Interviewer: What surface does this nanobody cover?

Designer: A largely helical patch, with adjoining loops, on phosphoenolpyruvate--glycerone phosphotransferase from Schleiferilactobacillus, possibly just one domain of the enzyme. All structures and binding outcomes here are computed predictions, not measurements.

Interviewer: The target sequence is: MAANTQTGMVLVSHVPEIVAGITKLIRQVAPDVALTTAGGTSDGDIGTDATHILQAIDANPATDLMVFYDLGSAKMNLDLVTDMTDKPLHRYDVAFVEGAYTCAALLQAGDSRAEIEKQLAPLKIK

The starting binder, numbered sequentially rather than by an antibody scheme, is: DVQLQESGGGLVQAGGSLRLSCAASGSALIDLYVGWWRQAPGKEREFVARIYGDDNIFLADSVKGRFTISIDSAENTLALQMNRLKPEDTAVYYCFALNTEIYWGQGTQVTVSS

Modelled complex:
Amino acid sequence: MAANTQTGMVLVSHVPEIVAGITKLIRQVAPDVALTTAGGTSDGDIGTDATHILQAIDANPATDLMVFYDLGSAKMNLDLVTDMTDKPLHRYDVAFVEGAYTCAALLQAGDSRAEIEKQLAPLKIK
Amino acid sequence: DVQLQESGGGLVQAGGSLRLSCAASGSALIDLYVGWWRQAPGKEREFVARIYGDDNIFLADSVKGRFTISIDSAENTLALQMNRLKPEDTAVYYCFALNTEIYWGQGTQVTVSS
């Protein structure tokens, strides 16, 4: 069954090592998924910035993006970059690791974004 | 910090052209996402165009085919060439540069008369 590569994933975290670790985990089950990351600031420190997020968006080959993140300042940077791209950014306030893993596995299986969103619903956090 | 100063605004008739310039200090524009937003009276700011390096370009649909964005890395300036201007292009145009934060210029007025 062919992976869904029209829809891609962007992972945003304050810590570069967090997204690196999640990527390693995801690639065990989802080698073909369009996945890019913005871990830490663009200059390599702890935090987030809009430049790093835009770089991850631009580098992603998919045209429809499912975005997962730490809570906190990532949302403000995502608000800013949403207007600077024609790729739809769909954001999910879900358990970060489990949500990203579930999304990646389902994209690898060829599921649509709408079906994946149903599977993400139990992972929502406040 | 990045300091940005726009120039080139003015009054132009519909169908005309203007070239905006944005001079920068504090960082090389070629290394940043840089571009333009605009704000018409009583409206929210609207994205216009951005460039990263000299070939990663994104233009808003409303200006595609009419506006061109470029960087002169030797002068460290950003340009917006605006052709076939329409009255709805009337706005204050703001240069921006994006690194760990977003930096804005003071704005330059563009007025397109019908």

What does N99V do in the binder's CDR3?

Designer: Predicted binding is essentially unchanged, so Asn99 stays. It hydrogen-bonds to the target's Thr51 through its backbone, which valine does too.

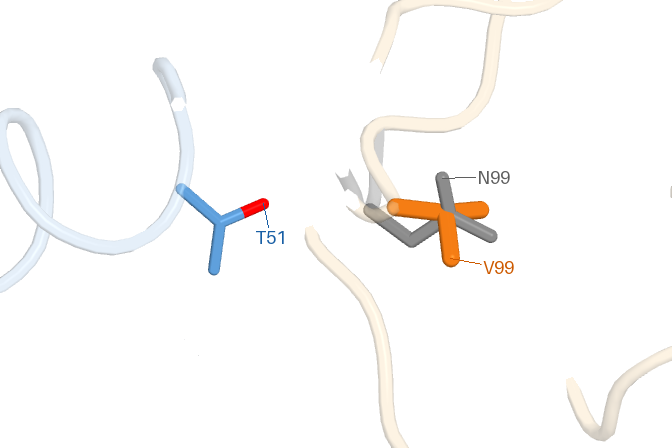
N99V beside the target's Thr51, with the old side chain gray, the new one orange and target residues blue. In every panel, a dashed line is a polar contact in that particular model; some don't hold up in repeat predictions, and the text doesn't count them.

Interviewer: And L98Q, next door?

Designer: Predicted affinity falls sharply. Leu98 packs against the target's Ala50 and Thr51, with a backbone hydrogen bond to the latter. Glutamine yields no reliable docked structure, so I can only infer that a polar amide suits this spot poorly.

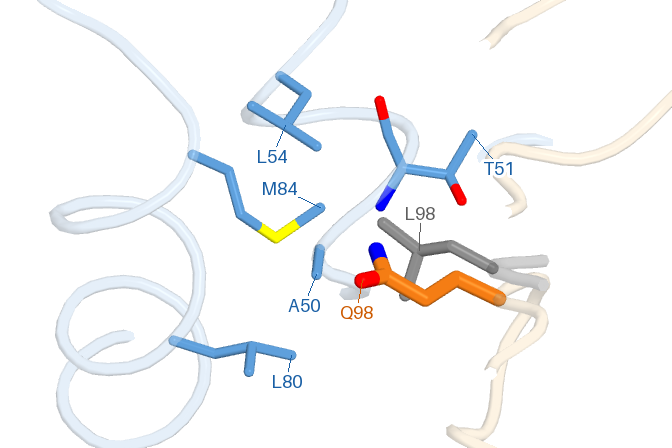
L98Q with target residues Ala50, Thr51, Leu54, Leu80 and Met84.

Interviewer: What about I102F, further along CDR3?

Designer: This mutant ranks worse. Ile102 rests on the target's Leu80, while phenylalanine reaches Met84 as well. Touching more of the target evidently doesn't guarantee a better fit.

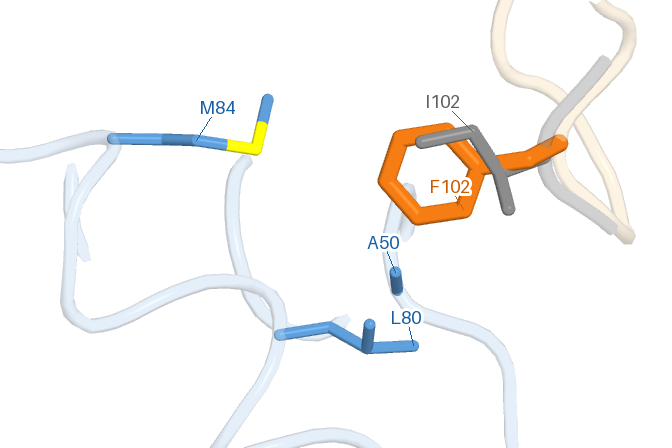
I102F with the target's Ala50, Leu80 and Met84.

Interviewer: How does I102V compare?

Designer: It ranks about level with the best design so far and isn't kept. The shorter valine only grazes the target's Leu80, but the binder's Thr100 now meets the target's Asp43, perhaps compensating.

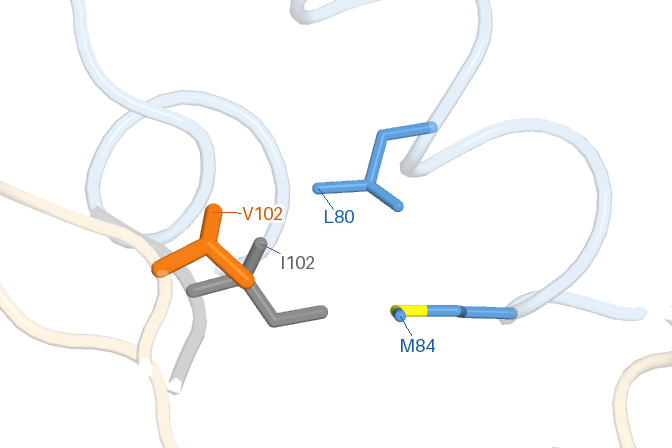
I102V near Leu80 and Met84 of the target.

Interviewer: And I102L?

Designer: The modelled interaction gets weaker. Leucine still packs on the target's Leu80, so the contacts don't explain it. Isoleucine and valine both branch at the beta carbon, unlike leucine and phenylalanine, and that shape may matter here.

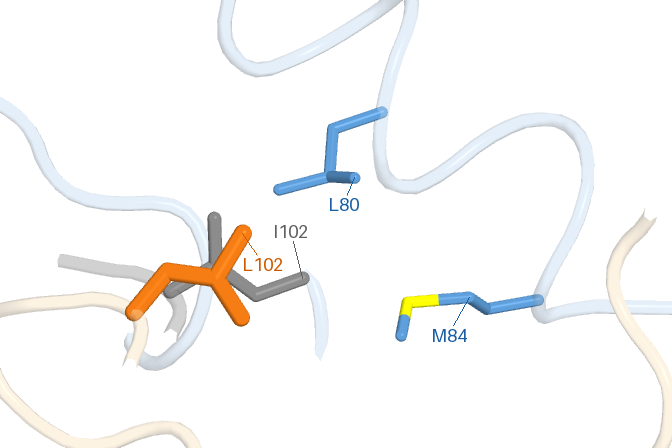
I102L alongside the target's Leu80 and Met84.

Interviewer: What happens with Y33Q in CDR1?

Designer: Predicted binding is reduced. Tyr33 lies across the target's Thr51, Leu54, Gln55 and Asp58, hydrogen-bonding to that aspartate. Glutamine keeps only Leu54, which the binder's Arg50 now touches too. The binder also loses hydrogen bonds from Asn56 and Asn99, and Phe47 leaves the target's Asp83, suggesting that the tyrosine helps seat other residues.

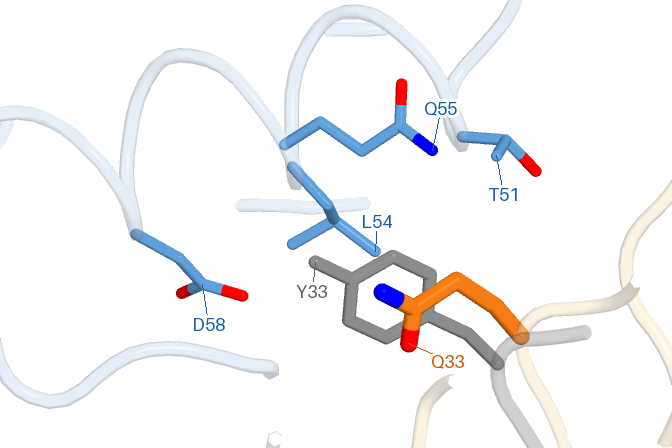
Y33Q facing target residues Thr51, Leu54, Gln55 and Asp58.

Interviewer: Back in CDR3, what does N99T give?

Designer: Predicted affinity rises, and this becomes the best design so far. The backbone hydrogen bond to the target's Thr51 is the same, so the contacts offer no explanation. A compact side chain with a hydroxyl may favor the loop's bound shape.

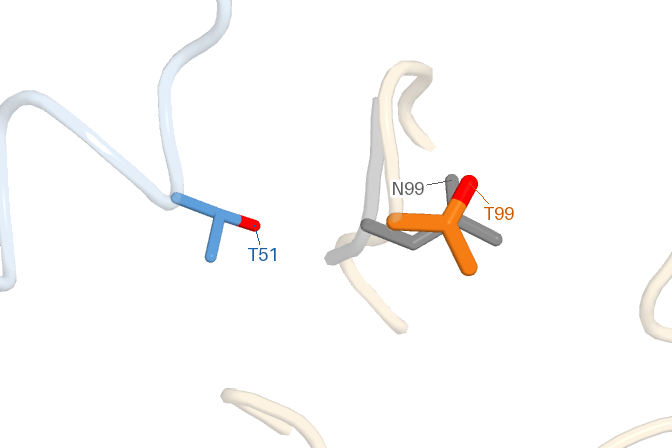
N99T next to the target's Thr51.

Interviewer: With Thr99 in place, what about Y52K in CDR2?

Designer: There is no real change in predicted binding, and Tyr52 stays. It only brushes the target's Gln55, and lysine makes no lasting contact, so there seems little to lose.

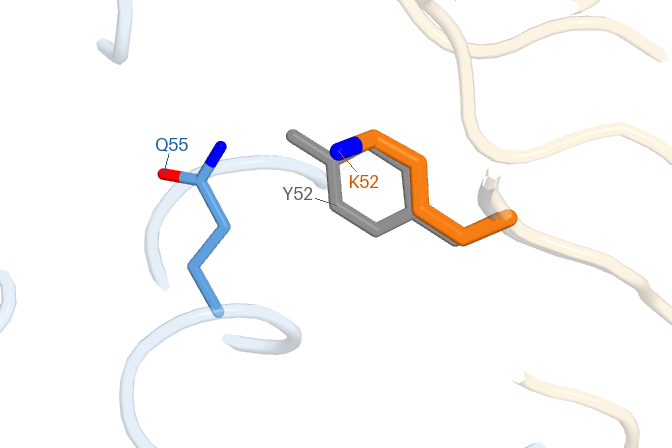
Y52K with the target's Gln55.

Interviewer: How does Y33L fare?

Designer: It is expected to be a weaker binder. Leucine retains the target's Thr51 and Leu54 but gives up Gln55 and Asp58. The binder's Arg50 again picks up Leu54, while Asn56 and Thr99 lose their hydrogen bonds. Neither glutamine nor leucine replaces tyrosine, probably because this helix suits both a broad ring and a far-reaching hydroxyl.

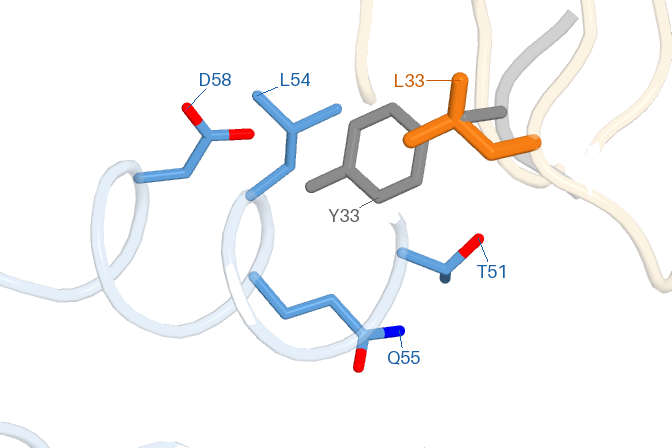
Y33L against Thr51, Leu54, Gln55 and Asp58 of the target.

Interviewer: And F58V in CDR2?

Designer: Predicted binding is improved, so Val58 joins Thr99 in the best design so far. The binder's Phe58 covers the target's Met84, Thr85 and Asp86. Valine keeps Met84 and Thr85, and the binder's framework Lys64 forms a salt bridge with Asp86. Removing the ring plausibly frees that carboxylate for a charged partner.

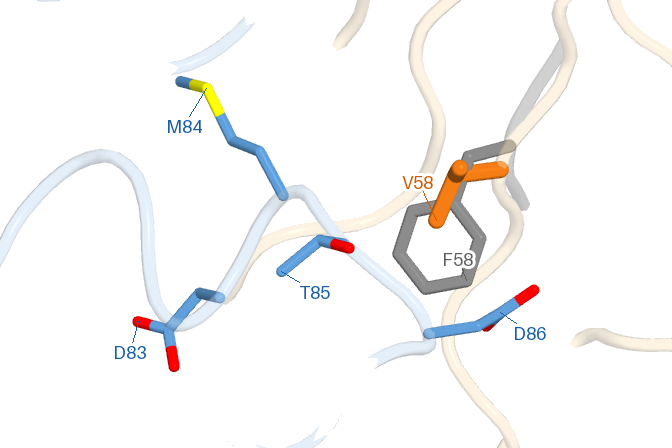
F58V with the target's Asp83, Met84, Thr85 and Asp86.

Interviewer: What does T99L do to that design?

Designer: It ranks worse. The backbone hydrogen bond to the target's Thr51 survives, so the cause isn't visible in the contacts. Leucine may suit the loop less well than the smaller, polar threonine.

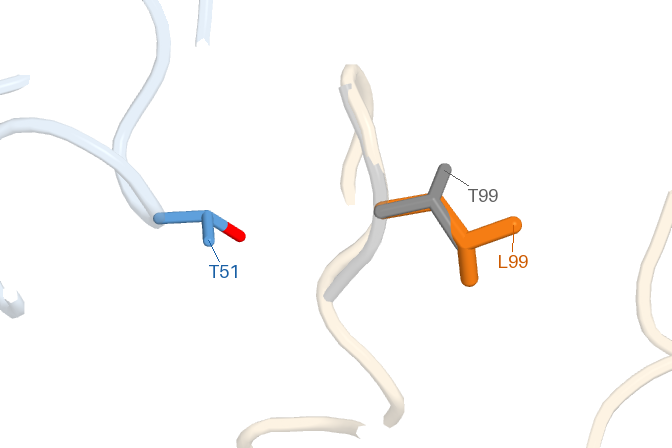
T99L by the target's Thr51.

Interviewer: What about L98E?

Designer: The modelled interaction gets much weaker. In the current design Leu98 packs on the target's Ala50. Glutamate does likewise and adds a hydrogen bond to the Thr51 backbone, while the binder's Arg50 gains packing on the target's Met84. Those gains probably can't repay the cost of stripping water from a carboxylate. As with glutamine, a polar group seems unwelcome here.

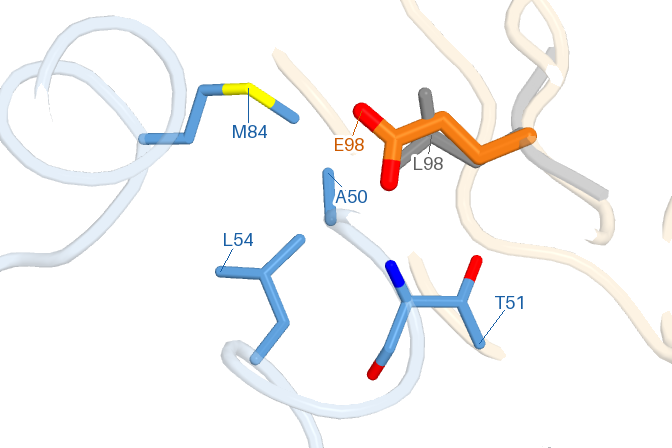
L98E among target residues Ala50, Thr51, Leu54 and Met84.

Interviewer: And T99H?

Designer: Predicted affinity falls. Histidine preserves the backbone hydrogen bond to the target's Thr51, but the binder's Thr100 loses the contact it now has with the target's Asp43. The bulkier ring may nudge the loop.

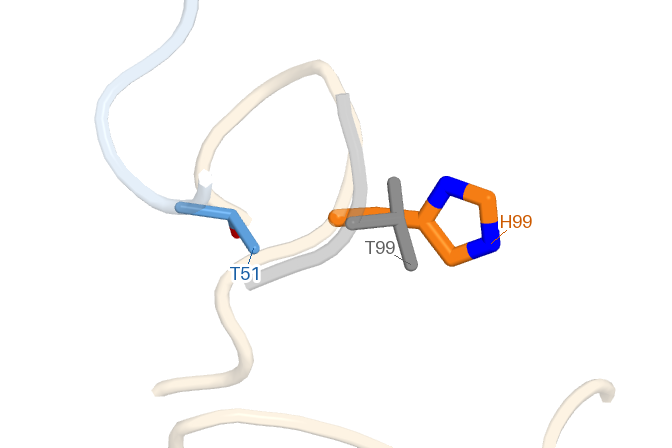
T99H with Thr51 of the target.

Interviewer: What comes of N56L in CDR2?

Designer: This mutant ranks far worse. Asn56 hydrogen-bonds to the target's Asp58, whereas leucine can only pack against it and Gln55. The binder shifts: its Arg50 gains the target's Leu54, and its Tyr52 gains Thr51 and Gln55. Meanwhile its framework Trp37 leaves the target's Leu80, and its Phe47 leaves Asp83 and Met84. I infer that the hydrogen bond helps fix the binder's orientation.

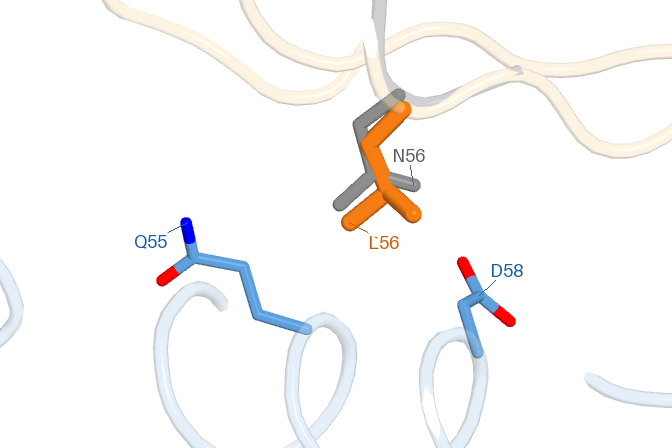
N56L with the target's Gln55 and Asp58, the old binder overlaid on the new pose.

Interviewer: How about T100A in CDR3?

Designer: Predicted binding is reduced. Thr100 packs on the target's Asp43, while alanine merely skims Ser42, Asp43 and Asp49. It is probably too small and nonpolar for this acidic edge.

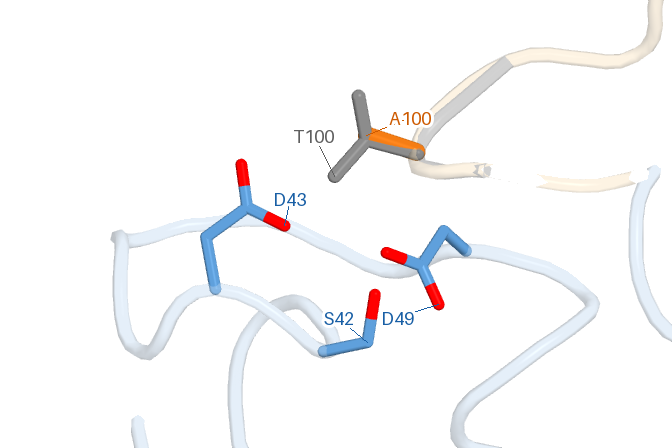
T100A near the target's Ser42, Asp43 and Asp49.

Interviewer: And F96Y, also in CDR3?

Designer: It is expected to be a much weaker binder. Phe96 packs against the target's Met84, and the tyrosine mutant has no dependable modelled pose. The added hydroxyl may be crowded or lack a partner in these greasy surroundings.

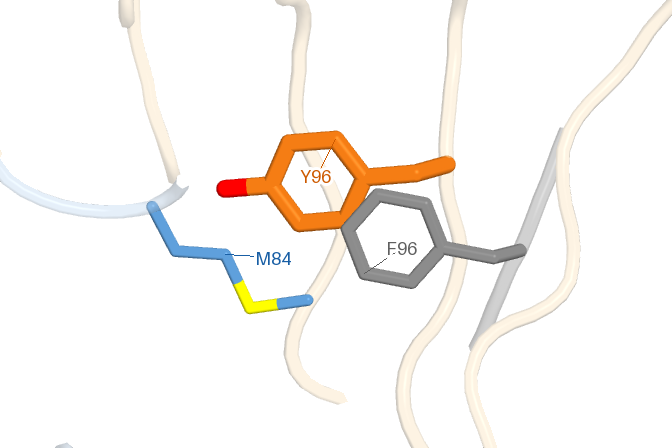
F96Y beside the target's Met84.

Interviewer: Which design is best overall?

Designer: The one carrying N99T and F58V. It ranks far better than the start, and its interface is confidently predicted.

Its sequence is: DVQLQESGGGLVQAGGSLRLSCAASGSALIDLYVGWWRQAPGKEREFVARIYGDDNIVLADSVKGRFTISIDSAENTLALQMNRLKPEDTAVYYCFALTTEIYWGQGTQVTVSS

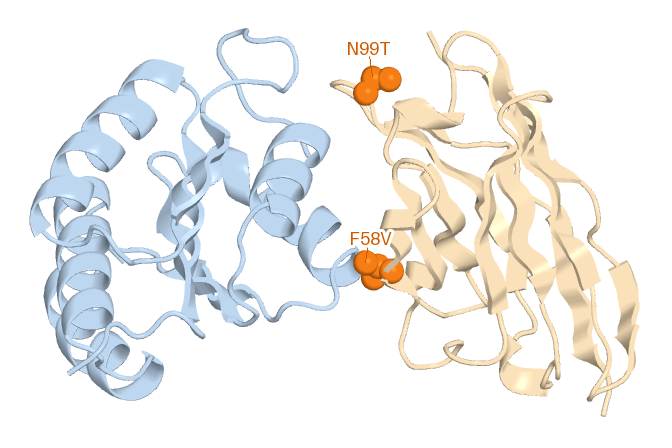
The final complex, target pale blue and binder pale orange, with the side chains at F58V and N99T as orange spheres.

Interviewer: So what does this target want from a binder?

Designer: The predictions favor nonpolar cover over the target's Ala50, Leu80 and Met84, supplied by the binder's Leu98, Phe96 and a beta-branched residue at 102. The framework's Trp37 and Phe47 pack there too, though neither is tested by mutation. The target's Asp58 draws polar partners: hydrogen bonds from the binder's Tyr33 and Asn56, and a salt bridge from its Arg50.

At the edges, the predictions favor threonine at binder positions 99 and 100, and valine at 58, with Lys64 pairing with the target's Asp86, although the binder's Asp61 remains a like charge nearby. They argue against polar groups at binder positions 96 and 98, bulky side chains at 99, and giving up the hydrogen bonds to the target's Asp58.